A nanobody against a DUF2285 domain-containing protein

The starting design was a 119-residue nanobody modelled against a largely helical surface of a DUF2285 domain-containing protein from an unclassified Mesorhizobium. All structures and outcomes here were predicted rather than measured, and real binding may differ.

Target sequence: MEEEAWIDNETPELAEVTPYDVAHFQTYAVLLMSEAMGLDWRKVARAILNIDAERQPERARRAWTSHLARARWLATSGCGQLQSDRLQ

Starting nanobody: QVQLVESGGGVVQPGRSLRLSCAASGFEIFLYWMGWYRQAPGKQRELVAYIGRFSFSIRYADSVKGRFTISRDNSKNTMYLQMNSLKPEDTAVYYCARPLSYNGPVDYWGQGTQVTVSS

A model of the two together, with the target as the first chain:
């Protein structure tokens, strides 16, 4: 959780949960909460992904878009894998 | 612009309590890791407490566990440090901070508020 200081520009687009996903579990949860609150994606990228959208707009947009898409996948399709891993 | 303004410092006797406040402006405090640091004379600045985004995580230095409580009030955009059972070794300048990451470099510092615990 606290080890999530680093953020890749894009998440992996794999059909299973990755070590990167496990390391960023709270990042994904915070992204989903921020989306539900309707927060400005630029503020979210700065606060949650540590990317300044004014200085690096393409990087910020890519990171926000991919991490949010990954978070949604984990909340739906990936939930079964996370639940199964937790039970093991 | 990002600003962090500490208040609540003072001189107190051992065993007493103080509550520090950090009023933040220019950003929404609940979206960031926030921390309290302190620096005693002749020592390096050290972490006292962290609070994570949406308050998901809270961490304390071992020397203050059970005595200090970090919290925040999102409606006032303000972070707090409740300091109970104060000891002379808690004497320091206390700083509010917004680190770039947990255990990482600090992005913004407040000006500091002096806490002195003396008999």

In sequential numbering, the binder's CDR1 laid Phe30, Leu31 and Tyr32 across target Met37, Leu39 and Ala47, while CDR2 gathered Arg53, Phe54 and Phe56 around target Val30. Binder Glu28, Arg59 and Asp107 formed salt bridges with target Lys43, Glu2 and Arg46, respectively.

The first variant combined Arg53→Phe and Pro99→Lys. Arg53 had rested on target Val30 and Ile48 and hydrogen-bonded to the Ala47 backbone, while Pro99 in CDR3 had no steady contact. The model suggested that the pair hindered recognition relative to the start. Neither new residue could be placed reliably, though phenylalanine's inability to donate that hydrogen bond may have mattered.

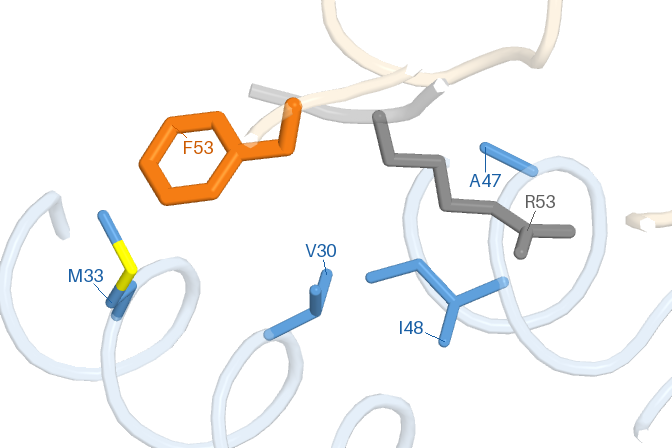
Arg53→Phe laid onto the earlier pose, with the old side chain gray, the new one orange and target Val30, Met33, Ala47 and Ile48 blue. The close-ups each come from a single predicted structure, whose polar contacts are dashed; some don't hold up in repeat predictions, and the text doesn't count them.

Phe56→His and Leu100→Gln replaced a ring lying against target Gln26, Val30 and Met33 and a CDR3 leucine grazing target Arg46 and Asn50. By the model's reckoning, this variant was a weaker binder than the start. Its pose was uncertain, but both edits added polarity, which can make burial more costly.

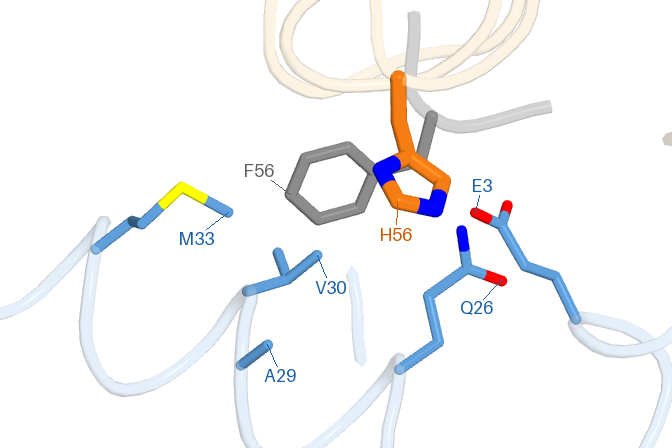
Phe56→His with target Glu3, Gln26, Ala29, Val30 and Met33.

Tyr32→Phe removed only the hydroxyl from the side chain resting on target Ala47. The modelled complex suggested looser binding. No dependable pose emerged, so although the hydroxyl appeared useful, the contacts did not show why.

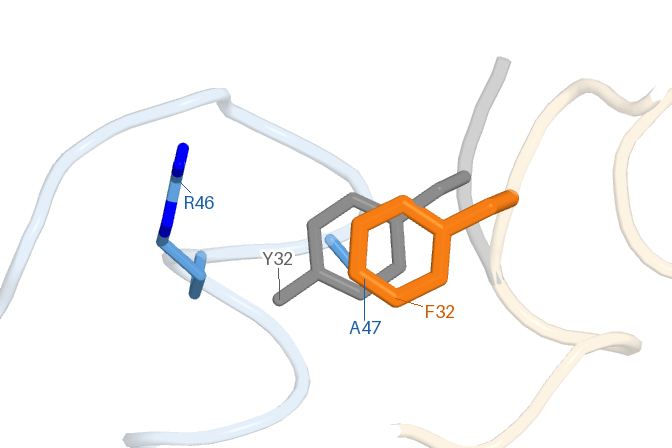
Tyr32→Phe with target Arg46 and Ala47.

Phe30→Pro removed the ring covering target Met37 and Leu39, while Arg53→Phe again removed the hydrogen bond to target Ala47. Once both were introduced, the predicted interaction weakened. The geometry was unresolved; proline's constraint on the loop, the missing arginine or both could have been responsible.

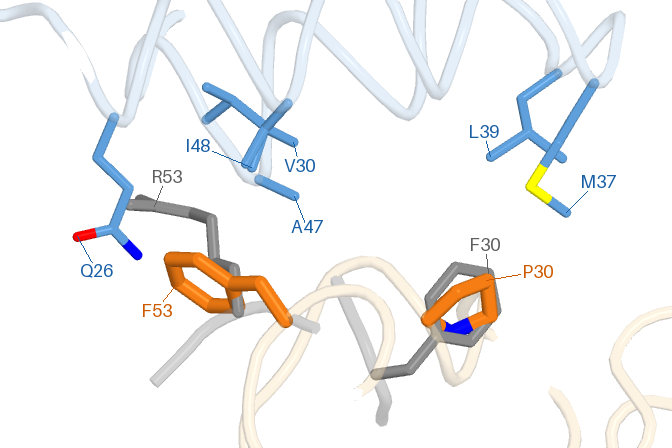
Arg53→Phe and Phe30→Pro with target Gln26, Val30, Met37, Leu39, Ala47 and Ile48.

Trp33→Asp put a small acid at a CDR1 position that had no lasting target contact. With this edit, binding was expected to weaken, and the start remained the best design so far. The aspartate could not be placed with confidence, and direct contacts offered no explanation.

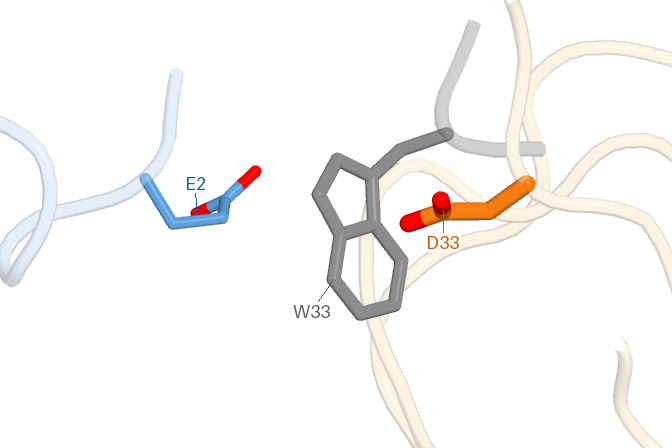
Trp33→Asp with target Glu2.

Phe30→Ala cut the ring on target Met37 and Leu39 back to a methyl group, alongside Gly104→Ser at a noncontacting CDR3 position. The model suggested that the pair enhanced recognition, and both edits were carried forward. Neither new residue held a steady contact, but the pose shifted. Binder Leu31 gained target Val44 and Ile48, and binder Glu28 reached target Leu39. Target Arg46 lost both its salt bridge to binder Asp107 and its like-charge encounter with binder Arg98. Less bulk may have let CDR1 settle closer, although neither edit was tested alone.

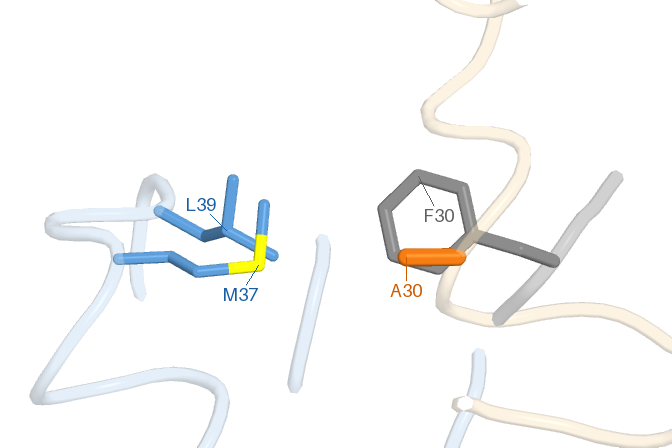
Phe30→Ala with target Met37 and Leu39.

Glu28→Asp shortened the CDR1 acid that now lay against target Leu39 and paired with Lys43. The model rated this variant a weaker binder than the best design so far. The salt bridge survived, but the Leu39 contact disappeared, as did that between binder Phe56 and target Gln26. Glutamate's extra methylene probably supplied packing that charge alone could not.

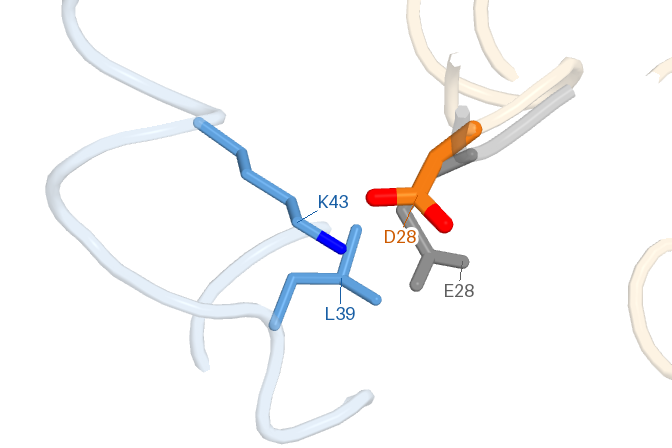
Glu28→Asp with target Leu39 and Lys43.

Arg53→Phe was next paired with Tyr102→Phe. In the shifted pose, Arg53 had added a salt bridge with target Glu3 to its earlier contacts, while Tyr102 in CDR3 had no steady partner. Modelling indicated much looser binding. No reliable pose was found, but losing arginine's charge and hydrogen bond was a plausible cause.

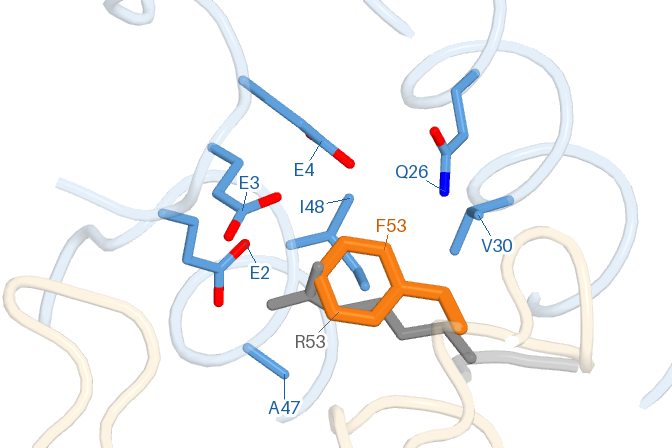
Arg53→Phe with target Glu2, Glu3, Glu4, Gln26, Val30, Ala47 and Ile48.

Leu31→Gln and Phe56→Tyr altered the leucine nestled among target Leu39, Val44, Ala47 and Ile48 and the ring then touching target Gln26, Ala29 and Val30. With both in place, the predicted interaction weakened greatly. The new contacts were uncertain. A polar amide would probably suit the leucine's hydrophobic surroundings poorly, though the added tyrosine hydroxyl may also have contributed.

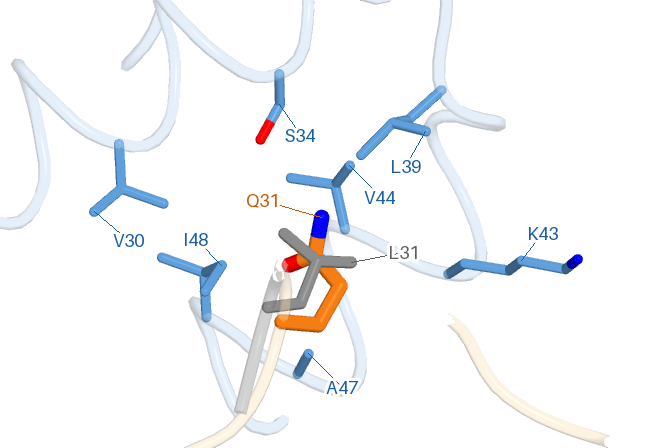
Leu31→Gln laid onto the earlier pose, with target Val30, Ser34, Leu39, Lys43, Val44, Ala47 and Ile48.

Ala30→Val and Trp33→His changed two CDR1 residues that lacked steady target contacts. Binding was expected to improve greatly, and this variant became the best design so far. The new valine reached target Met37, binder Leu31 added target Lys43, and His33 made no lasting contact. Valine may have restored hydrophobic packing without the bulk of phenylalanine, but its share could not be separated from histidine's.

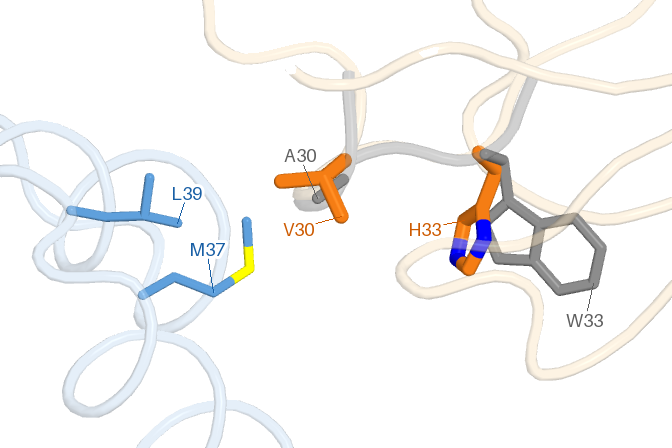
Ala30→Val and Trp33→His with target Met37 and Leu39.

Tyr32→Glu and Asn103→Glu put acids in place of the ring on target Ala47 and a noncontacting CDR3 residue. The model suggested that these edits hindered recognition. Glu32 only brushed Ala47, and Glu103 found no partner. Neither formed a salt bridge with target Arg46, so packing was apparently lost without compensation.

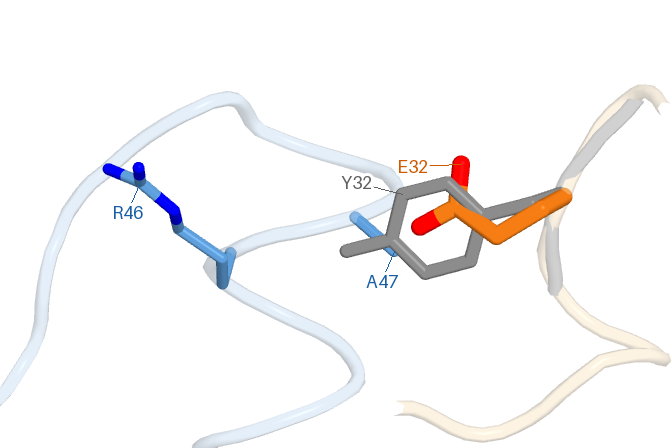
Tyr32→Glu with target Arg46 and Ala47.

Tyr32→Val and Phe54→Val replaced two aromatic residues, the first on target Ala47 and the second spanning target Val30, Met33, Ser34 and Met37. By the model's reckoning, the variant bound far more weakly than the best design so far. Its placement was unreliable, but the valines were probably too short to cover the same surfaces.

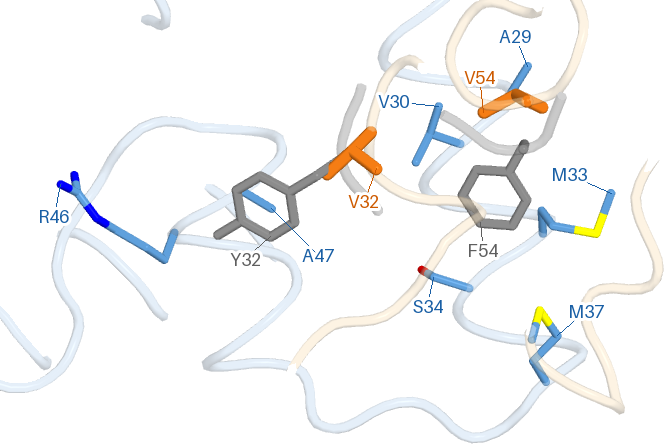
Phe54→Val and Tyr32→Val with target Ala29, Val30, Met33, Ser34, Met37, Arg46 and Ala47.

Phe56→Leu exchanged the ring against target Gln26, Val30 and Met33 for a smaller aliphatic group. The modelled complex suggested tighter binding, and the edit was kept. Leucine only grazed those same residues, so added contact did not explain the gain. A less bulky nonpolar group may have let neighbouring residues sit more comfortably.

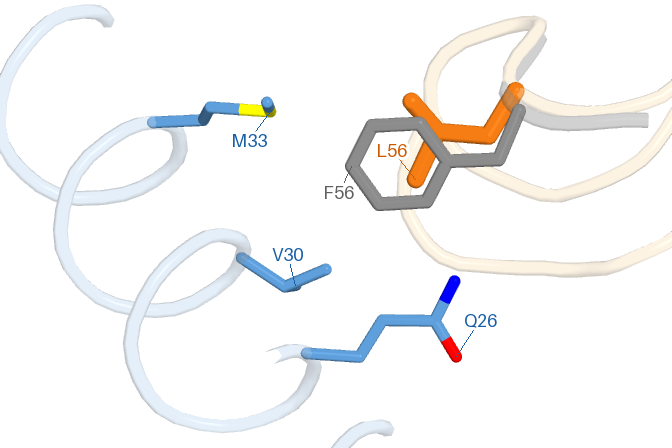
Phe56→Leu with target Gln26, Val30 and Met33.

Tyr32→Thr kept a hydroxyl but removed the ring that met target Ala47. Once it was introduced, the computed interaction weakened sharply. Threonine made no steady contact, although binder Leu56 now pressed against target Met33. Taken with the phenylalanine variant, this suggested that position 32 benefited from ring and hydroxyl together.

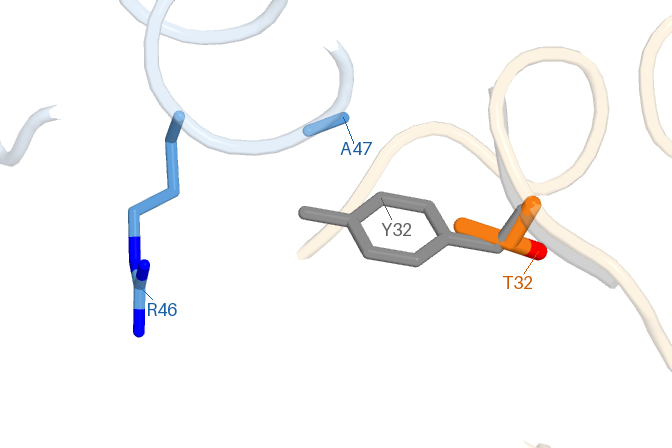
Tyr32→Thr with target Arg46 and Ala47.

Another variant combined Tyr32→Thr with Arg53→Tyr, replacing both the ring on target Ala47 and the arginine bonded to that residue's backbone. Binding was expected to fall far below that of the best design so far. Tyr53 retained packing with target Val30 and Ile48 but hydrogen-bonded to target Gln26 instead. Thr32 again lacked a partner, binder Leu31 lost target Val44, and binder Asn74 gained target Met37. The new contacts seemingly could not make up for those lost around Ala47.

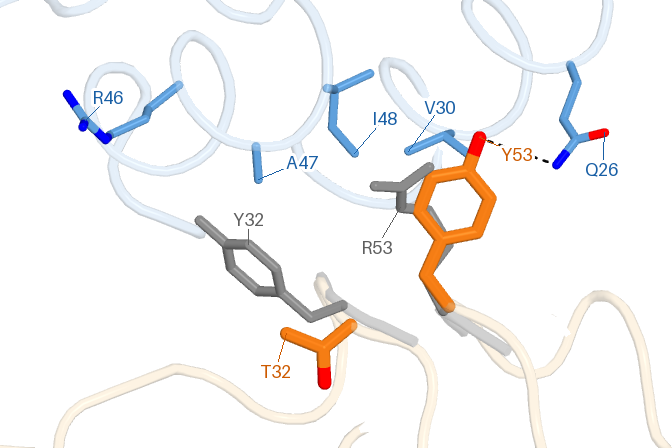
Arg53→Tyr and Tyr32→Thr with target Gln26, Val30, Arg46, Ala47 and Ile48.

Phe54→Leu and Leu56→Val shrank the residue spanning target Val30, Met33, Ser34 and Met37 and the one skimming target Gln26, Val30 and Met33. The model suggested that the pair greatly hindered recognition. Leu54 kept only Val30 and Met33, and Val56 merely brushed Gln26. CDR2 probably no longer covered enough of the helix.

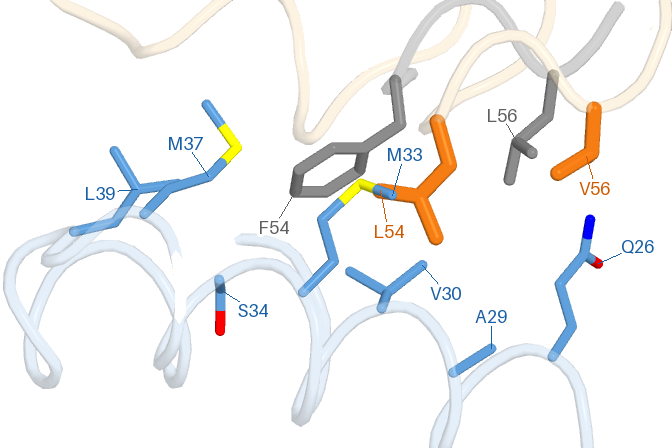
Phe54→Leu and Leu56→Val with target Gln26, Ala29, Val30, Met33, Ser34, Met37 and Leu39.

The best design overall carried Phe30→Val, Trp33→His, Phe56→Leu and Gly104→Ser. It was predicted to bind far better than the start, with moderate confidence in its interface.

Final nanobody: QVQLVESGGGVVQPGRSLRLSCAASGFEIVLYHMGWYRQAPGKQRELVAYIGRFSLSIRYADSVKGRFTISRDNSKNTMYLQMNSLKPEDTAVYYCARPLSYNSPVDYWGQGTQVTVSS

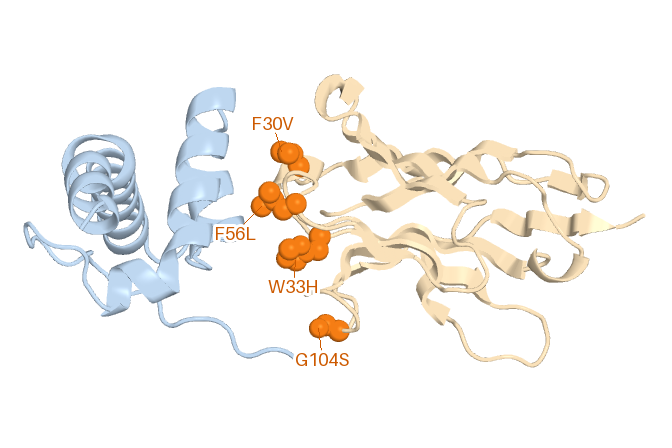
The final complex, with the target pale blue, the binder pale orange and side chains that differ from the start as orange spheres.

Against this target, the predictions favored hydrophobic coverage of the helices, supported by a few polar contacts. In CDR1, that meant leucine at 31 for target Leu39, Val44, Ala47 and Ile48, tyrosine at 32 for target Ala47, a compact valine at 30 for target Met37, and glutamate rather than aspartate at 28 for target Lys43. In CDR2, it meant arginine at 53 to combine packing with a backbone hydrogen bond, phenylalanine at 54 to reach from target Val30 to Met37, and leucine rather than a ring at 56. The predictions disfavored replacing binder Tyr32 or putting aspartate at 33 and, on the evidence of paired edits only, making 31 polar, 53 aromatic or 54 smaller.